The starting design is an antibody Fv directed at a cysteine-rich VLP domain-containing protein from Clostridia.

The target sequence: MLKITPKQRTKINALVRRACCNCYKGNCLLLDDGEETKCVQLISRYGIYCNYFLKAVLPAEKELYAEILKQNGVIG

The starting design: VH: QVQLQQWGAGLLKPSETLSLTCAVYGGSFRSYLWSWIRQPPGKGLEWIGEIDSSGTAIYNPSLKSRVTMSVDTSKNQFSLKVSSVTAADTAVYFCARRHLLYGGFDVWGKGTTVTVSS VL: QSVLTQPPSASGTPGQRVSISCSGSSSNIRHSDVWWYQQLPGTAPKLLIFQNNKRPSGVPDRFSGSKSGTSASLAISGLRSEDEADYYCAADDLILVAEVFGTGTKVTVL

Predicted complex (target, then binder):
């Protein structure tokens, strides 16, 4: 799990709400199988928890993604 | 109990477009991610891309310029197109289901052999 | 094109333990979970291990996985003739933004 700071968490939550096409009113349309299910990334405090968000959404925010990768030692 | 059935043209000439379709039976279409993976003869597995029920797709960067995936949620189907094929695209193509939370390919189609003539 | 390296083959006699290594990098195995797939001859791959060391229902407990640093390992204890297959590791690559598979290992039961 990639770890994030509180400032990054604020940016991540904003990004989920504006850019994840499966996020609706804080719930995840992909996890919804008949019951509303909260977005696992929005309830996460310390890291990138949702694999879908990690692959489909976060990399488009190139500066934020690079910052998180560098902080976690994935890149220099 | 979930099954994936796949079909498409198996013999192509260079420069043609590969088109494959996968149908999902016995399970939910919306709670998973849907992938294509290929395996050249005698070689290993290569991930091509994946798509969700909203139509958002992610592609292997090495193939991204030639690959398009699509979804038809009314039929529980997803499709792969690979343009401008060459002999290097000769492979068995599998459709597969990825669990949204656990990330693994837990159900696979039986594969479609695609041969690109030289 | 694979970024995860596996030995091309491994072998053992029935009852032995066989281990398969999977070598990756800081962009994949170090920071991402590892999956393992079994491919019996002429068939599609089957999920064998998910999230480094967990077994799906129906996978015997003689299959186990582990991960340390940039490497992962699959172990088969109590080797049986039906374990003769190709085995692939897989992980997310955070720089490529793609799934990557290992080069594959053919396990032979002697």

All structures, and all verdicts on whether binding rises, falls or holds, are computed rather than measured. Numbering is sequential along each chain, and antibody residues are marked heavy or light.

At the start, the heavy loops lie against target Leu30, Leu31 and Tyr52. Light CDR3 sets Leu94 against target Leu2, Leu54 and Val74, while light Asp92 and Glu99 form salt bridges with target Lys55, on a helix. Each step mutates the parent, the best design so far.

Does changing heavy serine 31 to methionine retain, exceed or fall short of the parent's binding? It is predicted to retain it. The CDR1 serine grazes target Leu30, Asp32 and Asp33, whereas methionine rests on target Leu31. Heavy Leu33 loses its contact with target Tyr52, perhaps offsetting the gain. The parent stays.

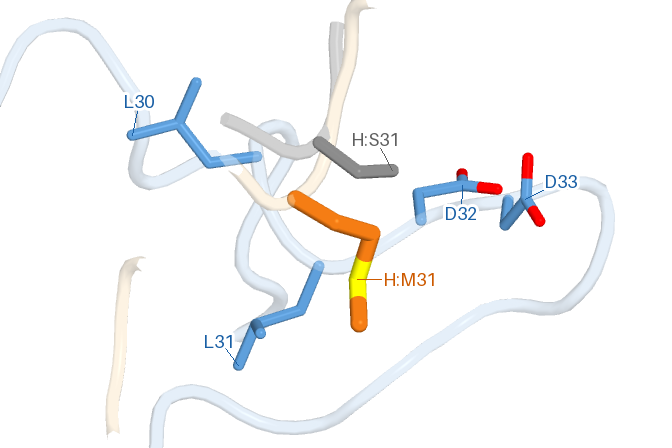
Heavy serine 31 (gray) to methionine (orange), with target Leu30, Leu31, Asp32 and Asp33 in blue. These views use one predicted model apiece and draw its polar contacts as dashes; the text goes by what most predictions agree on, which may be fewer bonds.

Is binding preserved, improved or reduced by light histidine 31 to serine? Preserved, in the model, and histidine stays. Serine gives up the ring's packing and a hydrogen bond to the backbone of target Asn72. A new bond from light Arg30 to the backbone of target Gly73 may compensate.

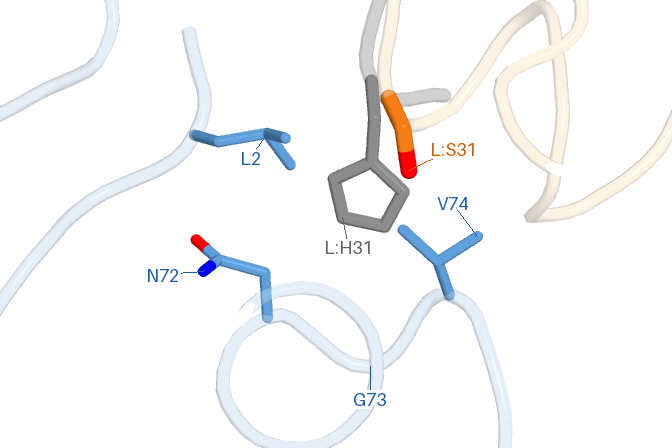
Light histidine 31 to serine, beside target Leu2, Asn72, Gly73 and Val74.

Does light aspartate 92 to histidine weaken binding? No, it is predicted to strengthen it, and the mutation is kept. Histidine still lies against target Lys55, without the salt bridge. With light Glu99 already pairing with that lysine, another acid may be unnecessary. Elsewhere, light His31 gains contact with target Leu2, while light Val97 leaves the lysine.

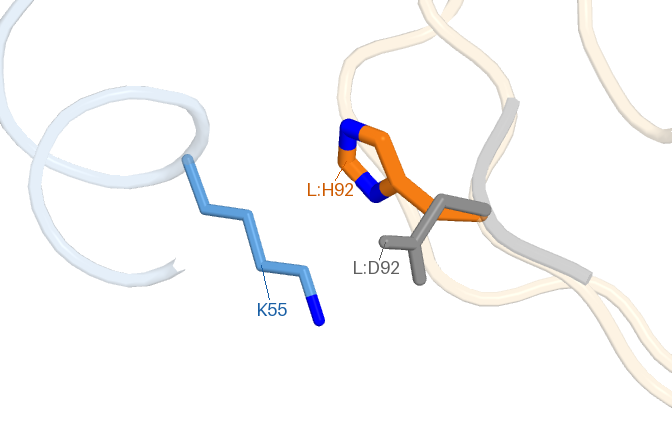
Light aspartate 92 to histidine, beside target Lys55.

Does heavy aspartate 52 to valine match, exceed or trail the parent? It exceeds it in predicted binding and is carried forward. This CDR2 position trades hydrogen bonds with target Asn22 and Tyr52 for nonpolar contact with target Leu30 and Tyr52, and the heavy Leu100 backbone gains a bond to target Asn51. The benefit may come from no longer burying a charge.

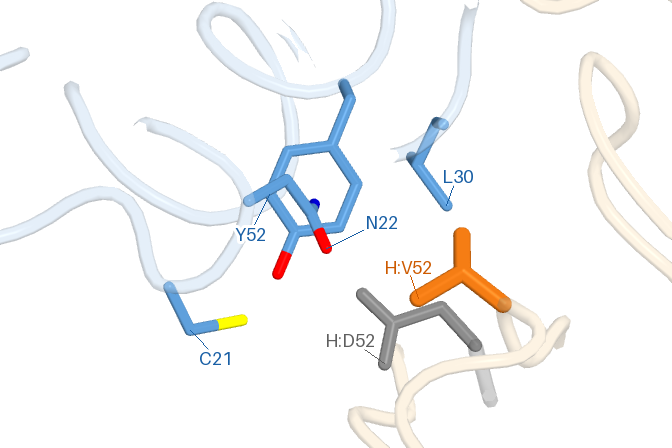
Heavy aspartate 52 to valine, with target Cys21, Asn22, Leu30 and Tyr52.

What happens to binding with light serine 27 to valine plus light glutamate 99 to aspartate? It is predicted to fall, so neither is kept. Valine sits more firmly on target Val74, and the shorter acid still pairs with target Lys55. However, light Leu94 and Ile95 lose contact with target Leu69 and Ile75 respectively. Either mutation could be responsible.

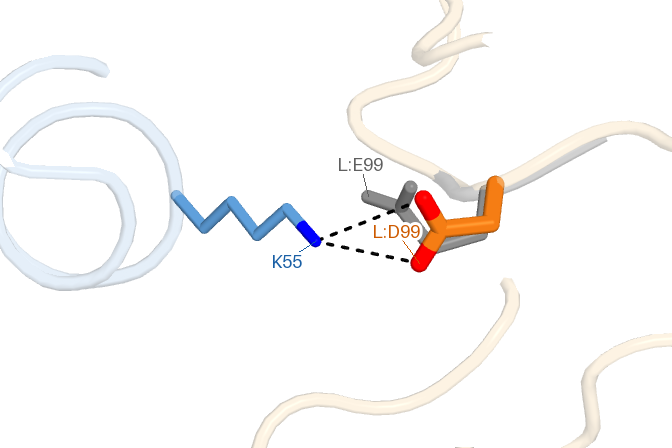
Light glutamate 99 to aspartate, beside target Lys55.

Does light leucine 94 to isoleucine weaken binding? Yes, the predicted loss is large, and leucine stays. Isoleucine keeps the backbone bond to target Tyr65 and the contacts with target Leu2, Leu69 and Val74, but misses target Leu54. Branching nearer the backbone probably fits this hydrophobic pocket poorly, although the two side chains are the same size.

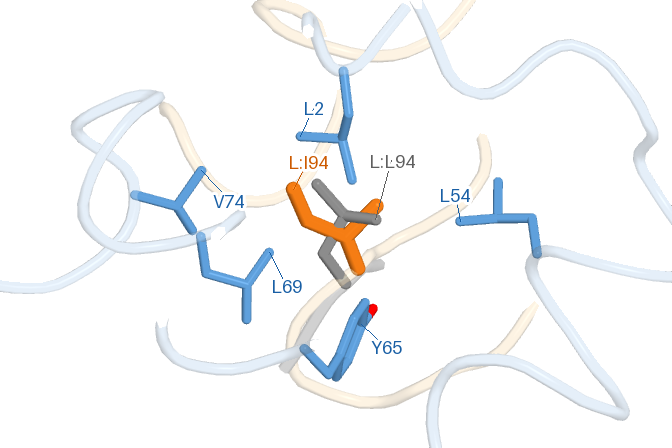
Light leucine 94 to isoleucine, among target Leu2, Leu54, Tyr65, Leu69 and Val74.

Does heavy isoleucine 58 to leucine with light isoleucine 95 to valine retain, exceed or fall short of the parent's binding? It is computed to retain it, and the parent stands. Leucine covers target Lys55 and Ala56 as before. The smaller valine only brushes target Val74 and Ile75, a loosening that seems tolerable in this pairing.

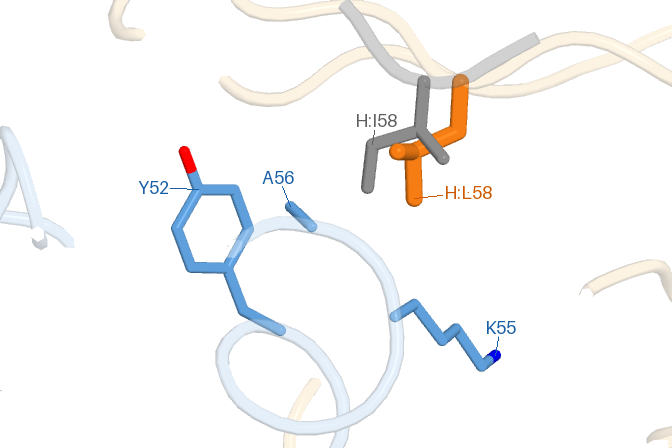
Heavy isoleucine 58 to leucine, with target Tyr52, Lys55 and Ala56.

Is binding preserved, improved or reduced following heavy valine 52 to tyrosine? Preserved, by prediction, so valine remains. The ring keeps contact with target Tyr52 and exchanges target Leu30 for Ala56, while heavy Leu101 loses a backbone bond to target Asn51. There appears to be room for a larger neutral residue.

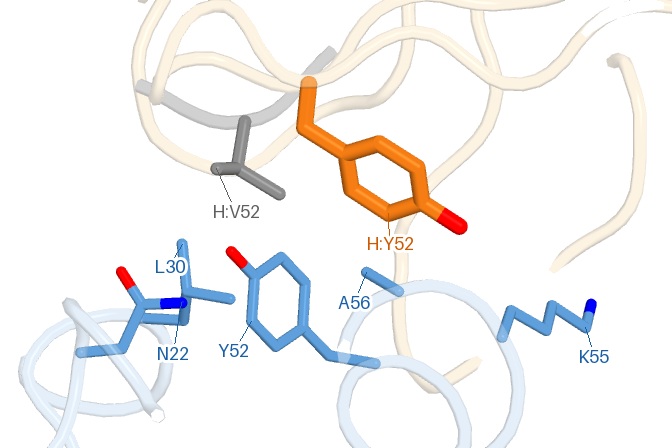
Heavy valine 52 to tyrosine, with target Leu30, Tyr52 and Ala56.

Does light valine 97 to aspartate weaken binding? Yes, in the model it does, and valine stays. Aspartate gains a hydrogen bond to target Tyr65 but abandons the packing against target Pro59. That bond probably cannot repay the cost of stripping water from an acid.

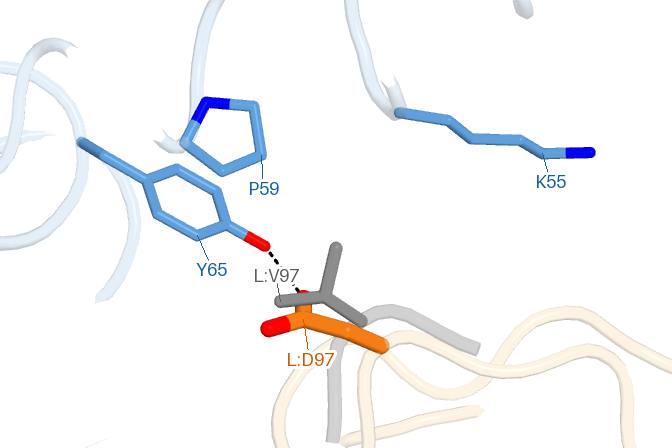
Light valine 97 to aspartate, with target Lys55, Pro59 and Tyr65.

Does heavy serine 28 to threonine match, exceed or trail the parent? It matches it in predicted binding and is not adopted. Neither residue makes lasting contact with the target, so the extra methyl group presumably has little to act on.

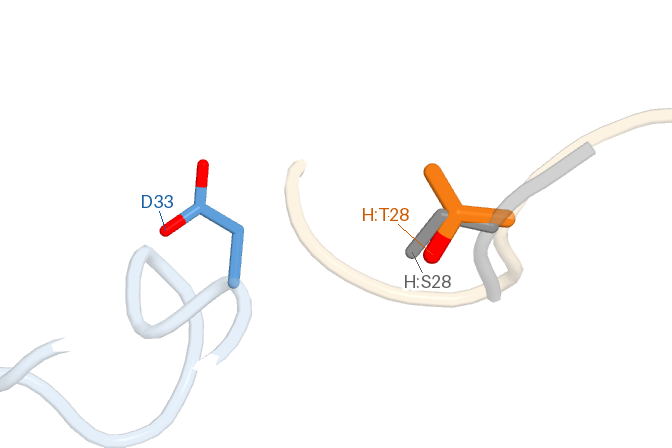
Heavy serine 28 to threonine, shown with target Asp33.

Is binding preserved, improved or reduced by light serine 26 to asparagine? It is expected to be preserved, and the parent is unchanged. Both residues merely skim target Gly73 and Val74, consistent with a tolerant position at the rim.

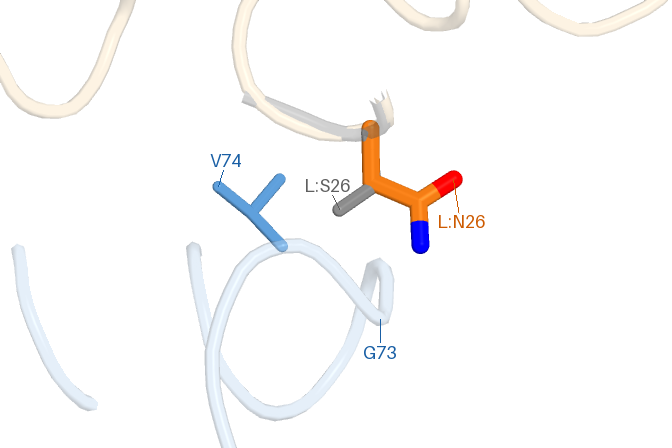
Light serine 26 to asparagine, near target Gly73 and Val74.

Does heavy serine 31 to glycine with heavy valine 52 to serine weaken binding? No, predicted binding looks unaffected, and the parent stands. Glycine keeps the backbone-to-backbone hydrogen bond with target Leu30, losing the one made by the side chain. Heavy Ser52 still meets target Leu30 but not Tyr52, and heavy Leu100 loses its bond to target Asn51. The contacts do not explain why these losses cost so little.

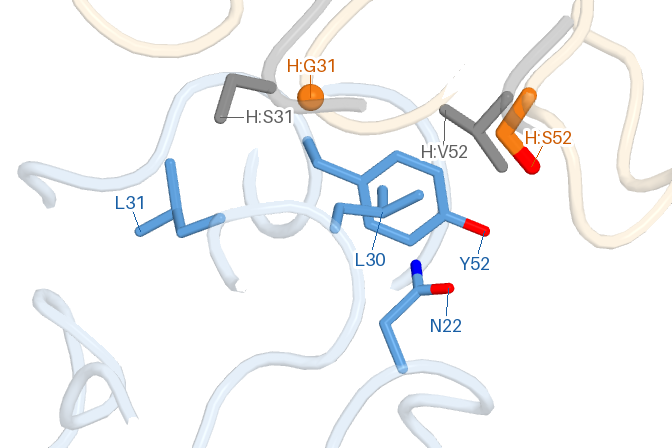
Heavy valine 52 to serine and heavy serine 31 to glycine, with target Asn22, Leu30, Leu31 and Tyr52.

Does heavy serine 31 to glycine with light serine 32 to asparagine retain, exceed or fall short of the parent's binding? It is predicted to exceed it, and both mutations are carried forward. Glycine again holds the backbone of target Leu30, while asparagine just reaches target Met1 from a position that had no steady contact. These small shifts hardly explain the gain, and neither mutation can be credited alone.

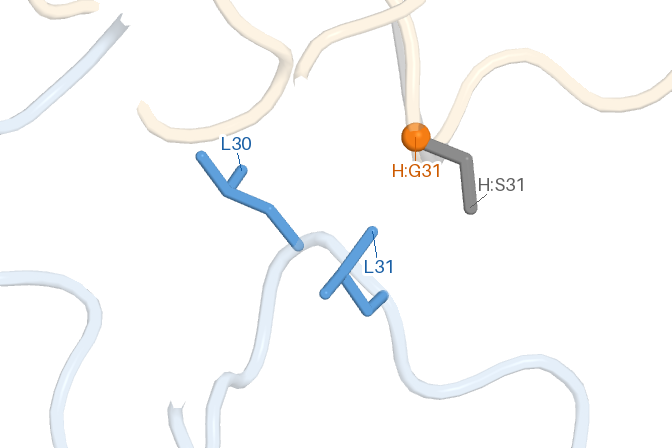
Heavy serine 31 to glycine, beside target Leu30 and Leu31.

What happens to binding with heavy glycine 31 to serine plus heavy valine 52 to serine? It is preserved in the model, so the parent stays. Heavy Ser31 restores the side-chain bond to the backbone of target Leu30. Heavy Ser52 lets go of target Tyr52 as heavy Leu33 settles against it, so the changes may balance.

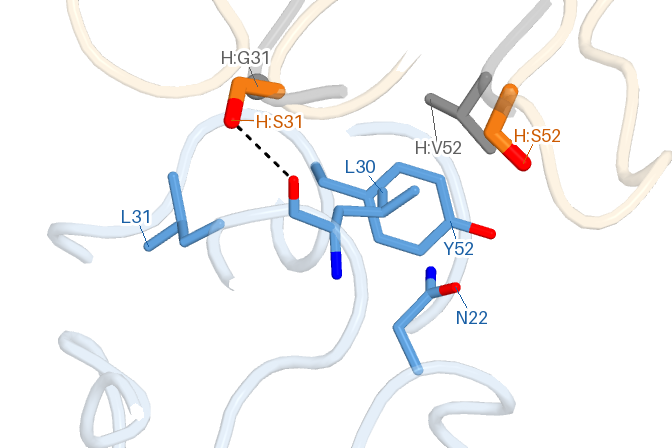
Heavy valine 52 to serine and heavy glycine 31 to serine, with target Asn22, Leu30, Leu31 and Tyr52.

Does light serine 27 to leucine weaken binding? Yes, it is predicted to, and serine stays. Leucine, like serine, only grazes target Val74, and light Ile95 comes away from target Ile75. The variant with valine here loses that contact too, suggesting that bulk disturbs the neighbouring light CDR3.

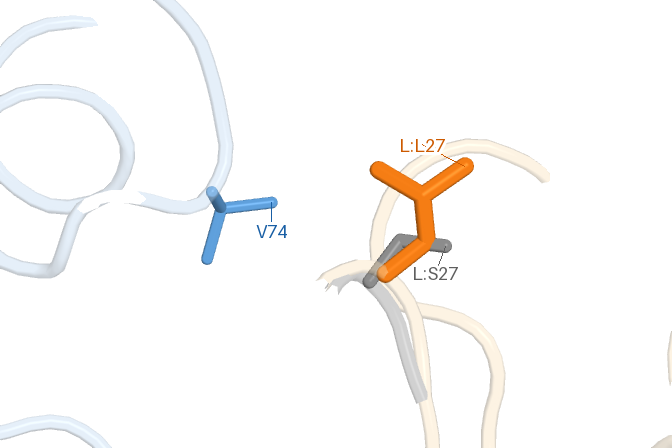
Light serine 27 to leucine, near target Val74.

Does heavy valine 52 to lysine with light isoleucine 95 to aspartate match, exceed or trail the parent? It trails far behind in predicted binding and is dropped. Lysine hydrogen-bonds to target Asn22 and stays against target Tyr52, but loses target Leu30. Aspartate gives up the packing against target Val74 and Ile75. Both put charge beside nonpolar surface, a plausible cause, though their effects cannot be separated.

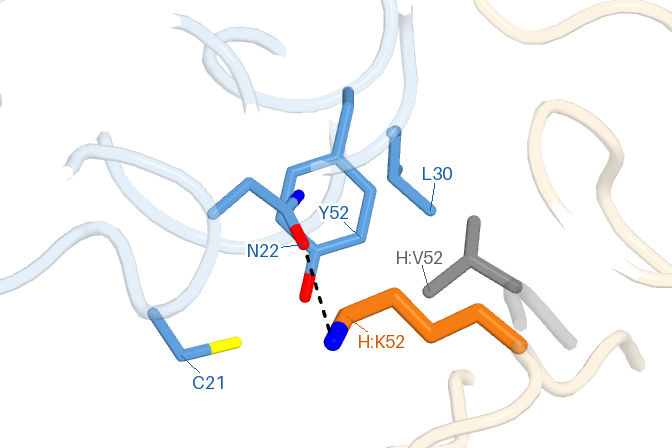
Heavy valine 52 to lysine, with target Cys21, Asn22, Leu30 and Tyr52.

Is binding preserved, improved or reduced following heavy leucine 33 to phenylalanine? Improved, by prediction, and the mutation is kept. Leucine only brushes target Lys55, whereas the ring lies against target Asn51, Tyr52 and Lys55. Filling the space along this helix apparently outweighs losing the contact of heavy Leu100 with target Tyr52 and the backbone bond of heavy Leu101 to target Asn51.

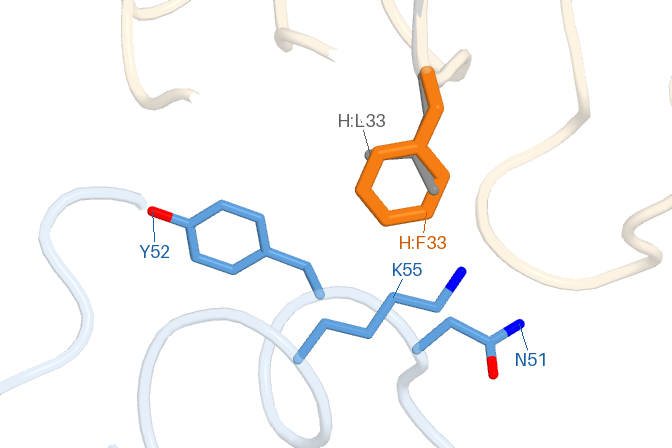
Heavy leucine 33 to phenylalanine, with target Asn51, Tyr52 and Lys55.

The best design overall carries heavy Gly31, Phe33 and Val52 with light Asn32 and His92. It is predicted to bind far better than the start, through a confidently modelled interface.

Its sequence: VH: QVQLQQWGAGLLKPSETLSLTCAVYGGSFRGYFWSWIRQPPGKGLEWIGEIVSSGTAIYNPSLKSRVTMSVDTSKNQFSLKVSSVTAADTAVYFCARRHLLYGGFDVWGKGTTVTVSS VL: QSVLTQPPSASGTPGQRVSISCSGSSSNIRHNDVWWYQQLPGTAPKLLIFQNNKRPSGVPDRFSGSKSGTSASLAISGLRSEDEADYYCAAHDLILVAEVFGTGTKVTVL

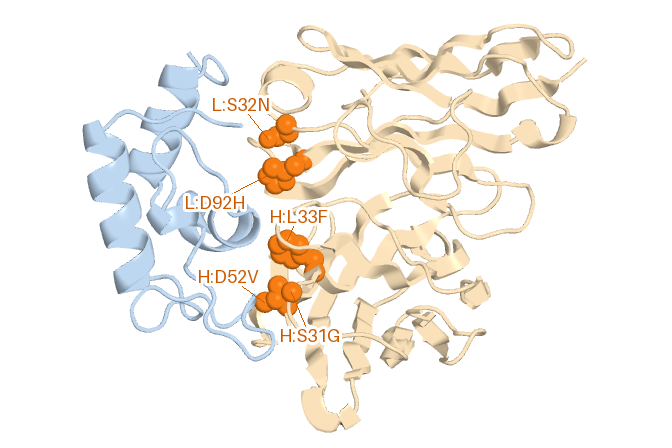
The final complex, with the target pale blue, the antibody pale orange and the side chains that differ from the start as orange spheres.

What, then, does this target want from a binder? The predictions favor well-fitted nonpolar side chains in light CDR3: leucine at 94 reaching target Leu54, valine at 97 on target Pro59, and isoleucine or valine at 95. On the heavy chain they favor phenylalanine at 33, an uncharged residue at 52, where size matters little, and a backbone hydrogen bond from 31 to target Leu30. Heavy Gly31 and light Asn32 are favored as a pair. Heavy Leu100 and Leu101 cover target Leu31, though no alternatives are tested. Around target Lys55, the preferred design has light His92, with salt bridges from light Glu99 and heavy Glu50.

The predictions argue against isoleucine at light 94, bulky hydrophobic residues at light 27, and aspartate at heavy 52 or light 97, even where it offers hydrogen bonds. Lysine at heavy 52 combined with aspartate at light 95 is strongly disfavored.